# Minibinder variants against an archaeal PPOX class F420-dependent enzyme

The target was a PPOX class F420-dependent enzyme from Archaea, or possibly one domain of it.

Target sequence: MCYCKAAKMGMIREKVETFGFTENEMRYIMERRLGRIALVSNNQPHIVPITYEFDGSFFYLSGWNVEYGPSFCEVREKNNVTLLIDDLTSATLWVPRGIEIIGEAETIEKGDFQYMKITPRGKNSWGF

Starting binder sequence: DVIFDFLRRKGYDDDTAGVYARFIRNARRFGPNGPDGSAEEVYDFMRERFELYPEAADAFLDFYRSQ

Here is the predicted structure of the unmutated complex.
Amino acid sequence: MCYCKAAKMGMIREKVETFGFTENEMRYIMERRLGRIALVSNNQPHIVPITYEFDGSFFYLSGWNVEYGPSFCEVREKNNVTLLIDDLTSATLWVPRGIEIIGEAETIEKGDFQYMKITPRGKNSWGF
Amino acid sequence: DVIFDFLRRKGYDDDTAGVYARFIRNARRFGPNGPDGSAEEVYDFMRERFELYPEAADAFLDFYRSQ
């Protein structure tokens, strides 16, 4: 990703910087829908499957506090989370590929829906 | 999926139509003003957040004009 500041004469705007996924990583993220979210609650790690959406900067998990119970409903402050998106490259090769997204989660409301919004802080990818 | 079907009719292959439809839906859902965002707001959001995919923003305008 190229860091470009839009510092044009007579133009004032706030811009949310993109995290800097590569083109291959971006395509992988946008082609898949299933991930696994990891968090720690009361010093206990939890990992559950989850679907996500991505807007170029943030990940959104919807229905998580209804489907996955109270441990995910108590994200009131920013919490460290990891979102894993992975698969095998083919049924015959069974070569793992994926991306680990390390970030902070917070609960937000958008329209009539509540989301877990993840701000990426780091990433590691493999197999592509 | 109205957006996906539109893009398929425009000639995009399944994979590209799927990815572009998802970019469009997410820009409309999570962009400024959410579902009430204007076409200009959605287009600008896509150009900013999905800058590696300017064709997806153009595809959104094609879809908008077809509605």

All structures and outcomes described here were computed with a structural model and, however plausible, remain predictions that no measurement has verified.

## Helix 2 and the loop after helix 3

Mutating arginine 25 to tryptophan was predicted to leave the binder about as potent as the starting design, which was the first incumbent. In binder helix 2, Arg25 had sat near the like charge of target Arg33. Tryptophan removed that pairing but made no lasting contact, and the binder docked differently, so the effect of the charge alone was hard to judge. The mutation was not kept.

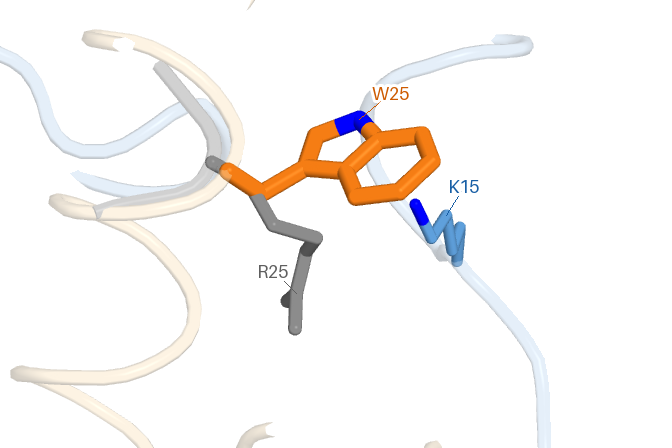
Arginine 25 to tryptophan near target Lys15, with the old binder laid onto the new pose, the old side chain in gray, the new one in orange and the target in blue. Only one of the repeated predictions is pictured each time, with dashes for its possible hydrogen bonds; the discussion ignores those that don't recur across predictions.

The next design changed arginine 22 to tyrosine, and predicted affinity fell far below the incumbent's. From helix 2, Arg22 had hydrogen bonded to the target backbone at Ile29, Met30, Arg32 and Tyr52. It had also formed a salt bridge with target Glu53 and rested against Met30 and Arg33. Tyrosine has neither the charge nor the spread of hydrogen bond donors for that network, which probably explained why the variant could not be placed reliably.

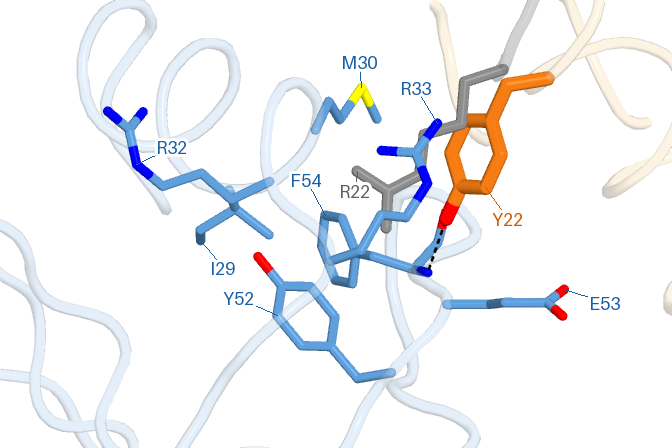
Arginine 22 to tyrosine among target Ile29, Met30, Arg32, Arg33, Tyr52 and Glu53.

Phenylalanine 50 to tyrosine gave predicted parity in affinity, and the incumbent stayed. Phe50, in the loop after binder helix 3, had lain against target Asp55 and Gly56. Tyrosine touched target Met30 and Asp55 and hydrogen bonded to the backbone of Phe54. The binder shifted, bringing its Leu52 to target Arg27 and its Tyr53 to target Met30 and Glu31, while its Asn26 lost hold of target Phe54. These gains and losses may have cancelled.

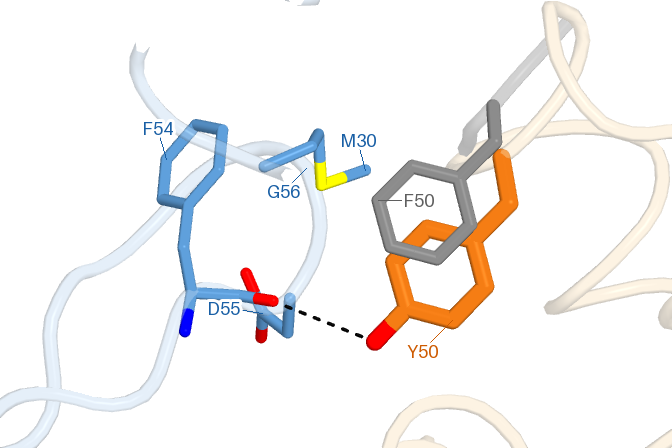
Phenylalanine 50 to tyrosine beside target Met30, Phe54, Asp55 and Gly56.

When glutamate 51 to aspartate was introduced into the incumbent, modelled binding was weakened. Glu51, in the same binder loop, had no persistent partner on the target, yet with the shorter acid the docking became uncertain. The contacts did not explain this result.

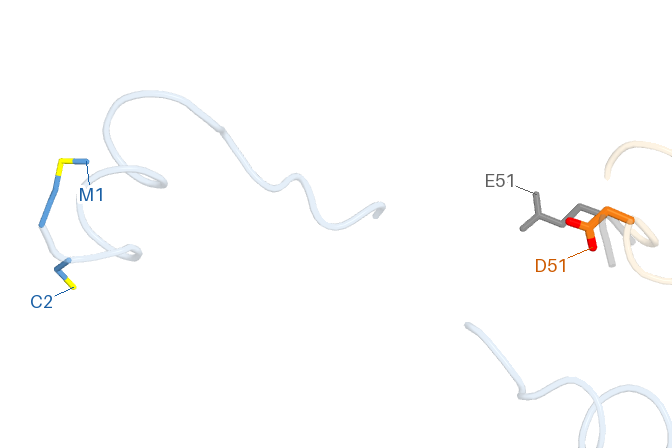
Glutamate 51 to aspartate, shown with target Met1 and Cys2.

## Along helix 2

The asparagine 26 to tyrosine design appeared, in the model, to have far lower affinity than the incumbent. Binder Asn26 had fitted against a target strand, hydrogen bonding to Glu53 and to the backbone of Phe54. The variant had no dependable binding position. A small amide suits close pairing with a backbone, and a bulky ring presumably could not reproduce that geometry.

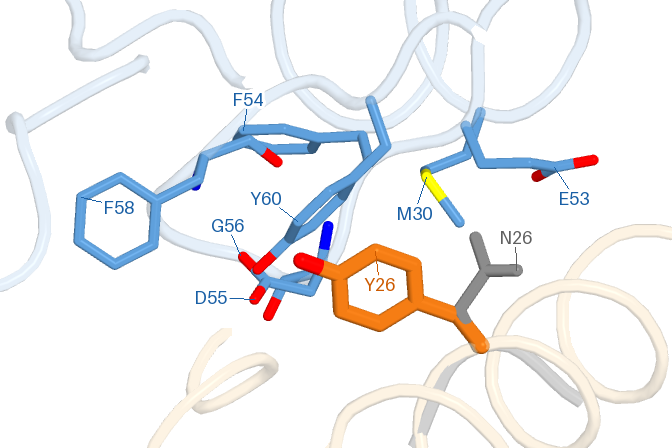
Asparagine 26 to tyrosine, laid onto the earlier pose near target Glu53, Phe54 and Asp55.

Alanine 27 to proline was examined next, and computed binding was greatly diminished by it. Binder Ala27 had made no regular contact with the target, but the proline variant could not be docked with confidence. Proline lacks the backbone hydrogen bond donor that a helix needs, so it may have distorted helix 2 right beside Asn26.

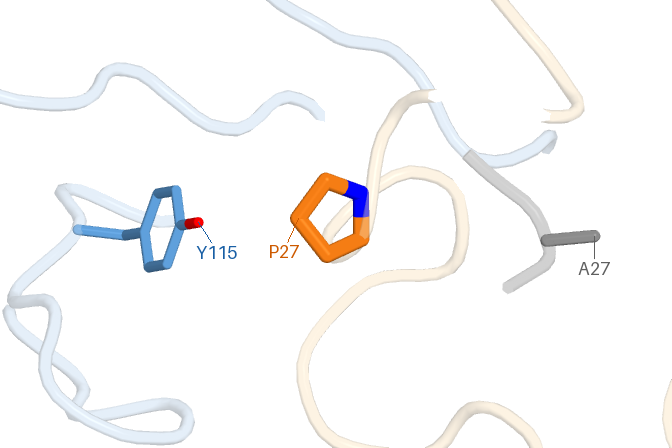
Alanine 27 to proline, laid onto the earlier pose with target Tyr115.

Changing arginine 22 to phenylalanine was expected to render the binder far less potent than the incumbent. The ring could supply neither arginine's hydrogen bonds to the target backbone nor its salt bridge with target Glu53, and no convincing complex emerged. Together with the tyrosine design, this suggested that aromatic bulk could not stand in for a flexible, positively charged side chain here.

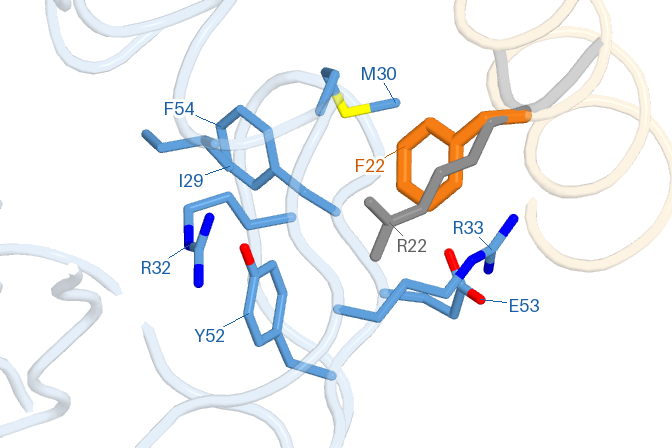
Arginine 22 to phenylalanine, laid onto the earlier pose among target Ile29, Met30, Arg32, Tyr52 and Glu53.

With phenylalanine 23 to methionine, predicted affinity was raised far above the incumbent's. Both side chains leaned on Met30 in a target helix, so the partner at this position did not change. Elsewhere, binder Phe50 gained contact with that same Met30, and binder Glu48 left target Lys15. The slimmer, more flexible methionine may have let the binder's hydrophobic residues settle better around target Met30. This design became the incumbent, and Met23 was carried forward.

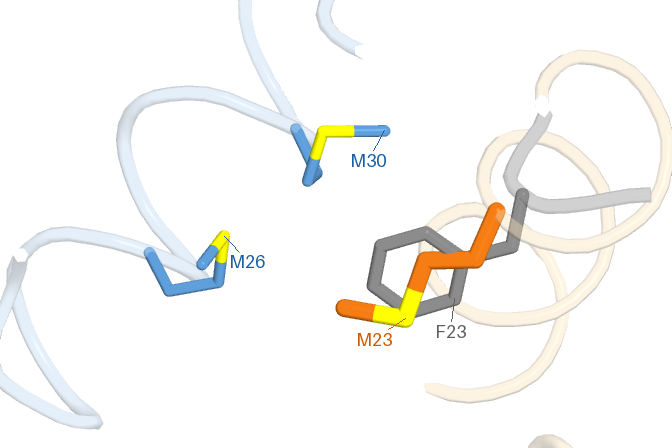
Phenylalanine 23 to methionine beside target Met26 and Met30.

## The aromatic side chains around target Asp55

Phenylalanine 50 to valine gave a large predicted loss of affinity. In the new incumbent, binder Phe50 spanned target Met26, Met30, Asp55 and Gly56, whereas valine only grazed Asp55 and Gly56. Other contacts lapsed too, including a hydrogen bond from binder Arg29 to target Tyr115. Valine is hydrophobic but was apparently too short to bridge the target's helix and loop.

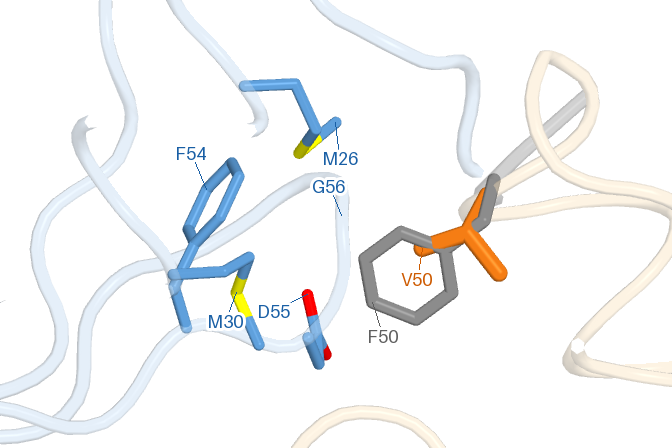
Phenylalanine 50 to valine among target Met26, Met30, Asp55 and Gly56.

When phenylalanine 30 to valine was introduced, predicted binding was severely weakened. Phe30, on binder helix 2, had covered target Glu53, Asp55, Tyr60 and Lys110, while the valine design found no well-defined placement. A broad ring can lie against both aromatic neighbours and the carbon portions of charged side chains. Valine offers much less surface and is less suited to a helix, and either drawback could have mattered.

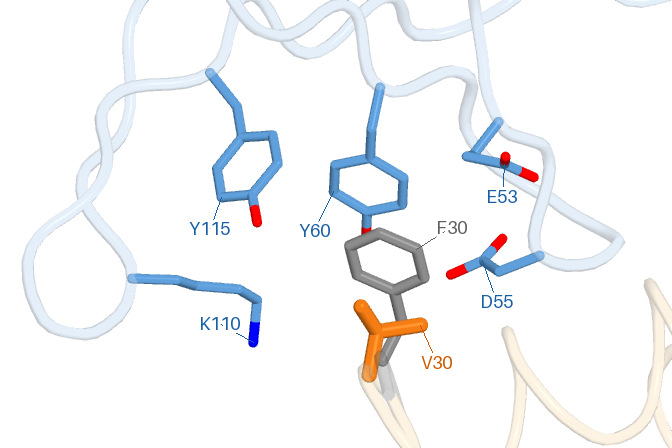
Phenylalanine 30 to valine, laid onto the earlier pose by target Glu53, Asp55, Tyr60 and Lys110.

The phenylalanine 50 to alanine design seemed to have a much lower computed affinity than the incumbent. Alanine kept none of the ring's contacts with the target, and binder Met23 also came away from target Met30. New contacts, such as a hydrogen bond from the backbone of binder Gly31 to target Lys110, evidently did not compensate. With the valine and tyrosine results, this pointed to a need for a large ring at position 50.

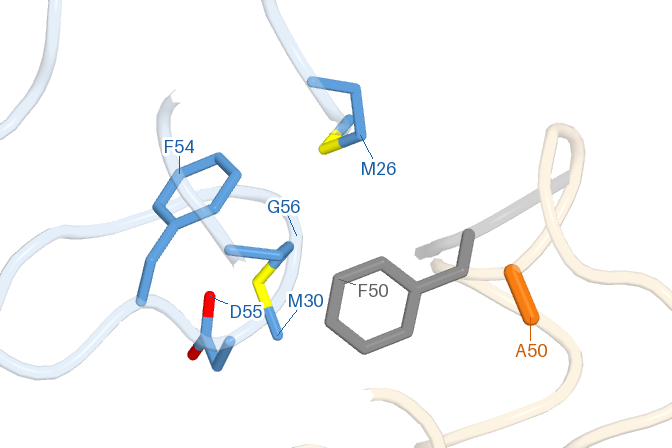
Phenylalanine 50 to alanine among target Met26, Met30, Asp55 and Gly56.

## The target's helix and neighbouring strand

Arginine 22 to lysine was examined, and modelled binding was essentially unaffected. Lysine kept the salt bridge with target Glu53 and the hydrogen bonds to the backbone of Met30 and Arg32, though not those to Ile29 and Tyr52. Elsewhere, new contacts included binder Met23 with target Met26 and binder Glu51 with target Thr18. Unlike the aromatic replacements, lysine preserved a positive charge on a long chain, probably the feature that mattered most. The incumbent retained Arg22.

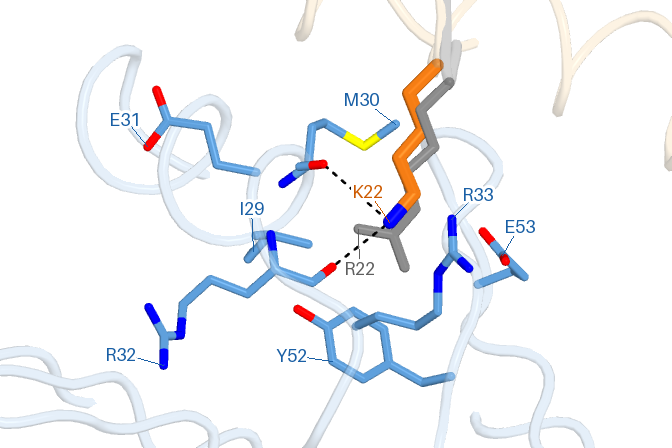
Arginine 22 to lysine among target Ile29, Met30, Arg32, Tyr52 and Glu53.

Mutating leucine 52 to asparagine left the binder about equally potent in the prediction, and it was not adopted. Leu52, in the binder loop, had rested on target Glu23. Asparagine found no stable partner, and binder Tyr53 also stopped packing against Glu23. Packing on this target residue therefore seemed to contribute little.

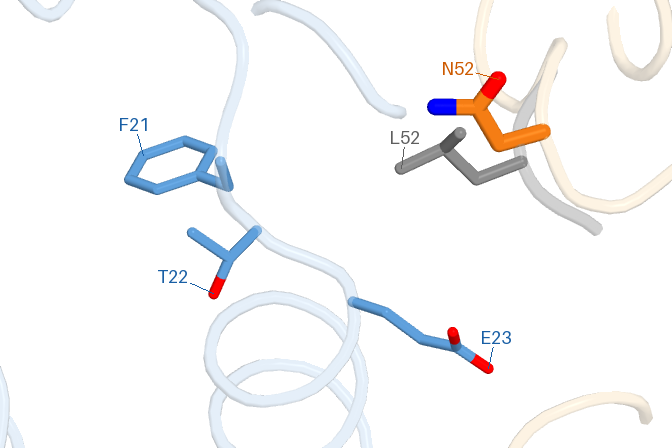
Leucine 52 to asparagine near target Phe21, Thr22 and Glu23.

Another design changed asparagine 26 to isoleucine, and predicted affinity was lowered sharply. Isoleucine still lay against target Glu53 and Phe54 and also touched Asp55, but its side chain could not form asparagine's hydrogen bonds. Binder Phe30 lost contact with target Asp55, and binder Arg49 lost its hydrogen bond to target Ser57. As with tyrosine, the likely lesson was that filling this space could not replace a well-placed amide.

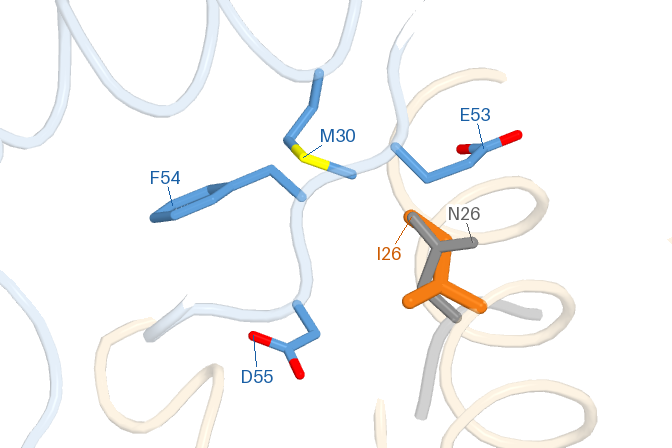
Asparagine 26 to isoleucine beside target Glu53, Phe54 and Asp55.

## Helix 3 and the adjoining loop

Arginine 49 to methionine produced a steep loss in predicted affinity. From binder helix 3, Arg49 had engaged a target loop through a salt bridge with Asp55, a hydrogen bond to Ser57 and packing against Gly56 and Ser57. The variant bound in a different orientation, with Met49 against target Arg32 and Arg33. Methionine is long but uncharged, which suggested that arginine's polar tip had helped hold the binder in register.

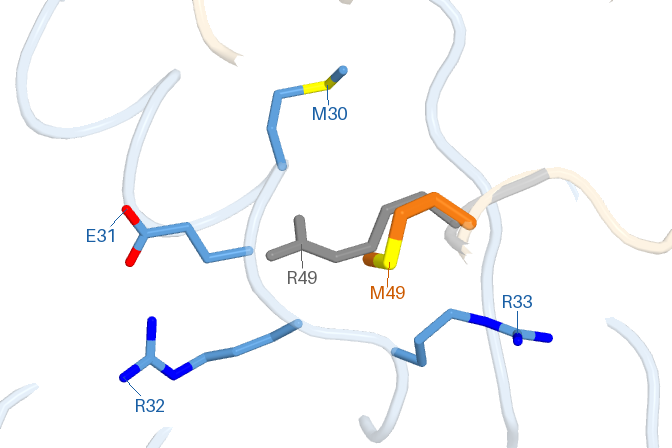
Arginine 49 to methionine near target Arg32 and Arg33, with the old binder laid onto the new pose.

When glutamate 51 to aspartate was introduced again, now alongside Met23, computed binding was left essentially unchanged. Binder Glu51 had only brushed target Thr18, and aspartate made no consistent contact, while binder Arg22 gained packing against target Arg33. The same mutation had fared worse in the starting design, so its effect appeared to depend on the surrounding sequence. The incumbent kept Glu51.

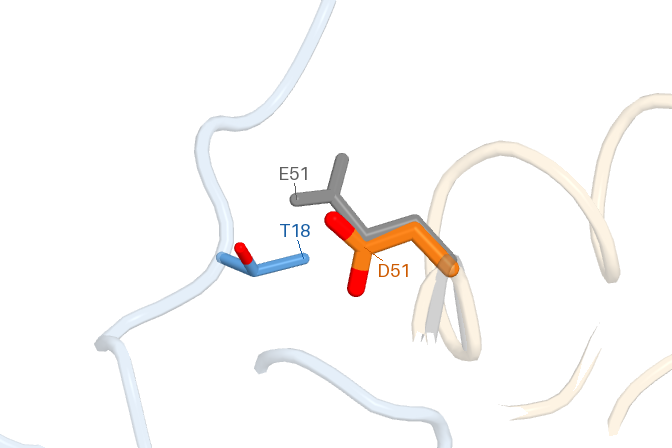
Glutamate 51 to aspartate near target Thr18.

The tyrosine 53 to phenylalanine design appeared to have higher predicted affinity than the incumbent. In the binder loop, Tyr53 had touched target Glu23 and Met26 and hydrogen bonded to the backbone of Glu23. Phenylalanine gave up that bond, kept the packing and also reached target Arg27. Without a hydroxyl to satisfy, the ring may have been freer to lie along the target helix. The mutation was kept.

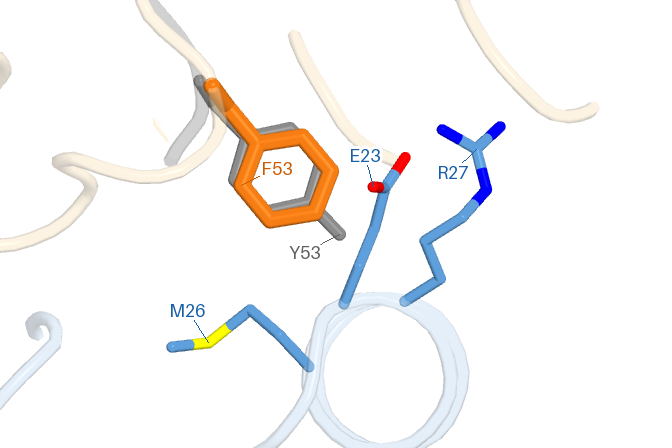
Tyrosine 53 to phenylalanine beside target Glu23, Met26 and Arg27.

## The interface as a whole

The best design overall combined phenylalanine 23 to methionine with tyrosine 53 to phenylalanine, and it was predicted to bind far better than the start, with a confidently modelled interface.

Final binder sequence: DVIFDFLRRKGYDDDTAGVYARMIRNARRFGPNGPDGSAEEVYDFMRERFELFPEAADAFLDFYRSQ

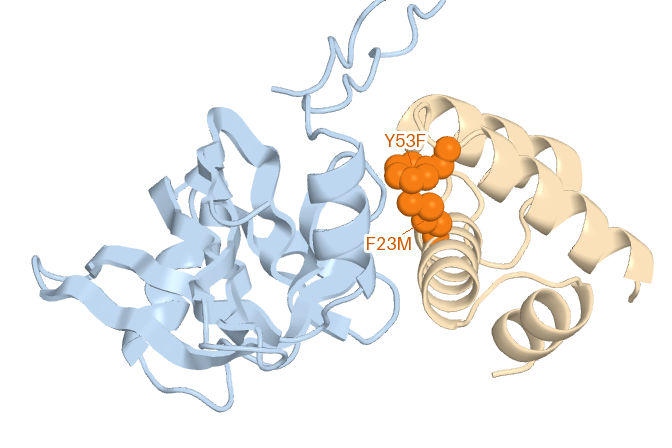
The whole final complex, with the target in pale blue, the binder in pale orange and the side chains that differ from the start as orange spheres.

The predictions favored polar anchors at binder positions 22, 26 and 49. Position 22 called for a long, positive side chain, arginine or lysine, to reach target Glu53 and the backbone around Met30, despite the nearby charge of target Arg33. Position 26 did best with asparagine, whose small amide bonded to target Glu53 and the Phe54 backbone. At position 49, arginine paired with target Asp55 was strongly preferred to methionine.

Around those anchors, the predictions favored well-fitted hydrophobic side chains. Methionine at binder position 23 suited target Met30 better than phenylalanine did. Large rings were preferred at position 30, over target Glu53, Asp55 and Tyr60, and at position 50, between target Met30 and Asp55. At position 53, phenylalanine suited the target helix better than tyrosine.

Binder positions 25 and 52 tolerated the replacements tried without benefit, and aspartate at 51 was neutral at best. The changes to avoid, according to the model, were aromatic residues at 22, bulky replacements for the amide at 26, small side chains at 30 or 50, loss of the charge at 49, and proline within helix 2.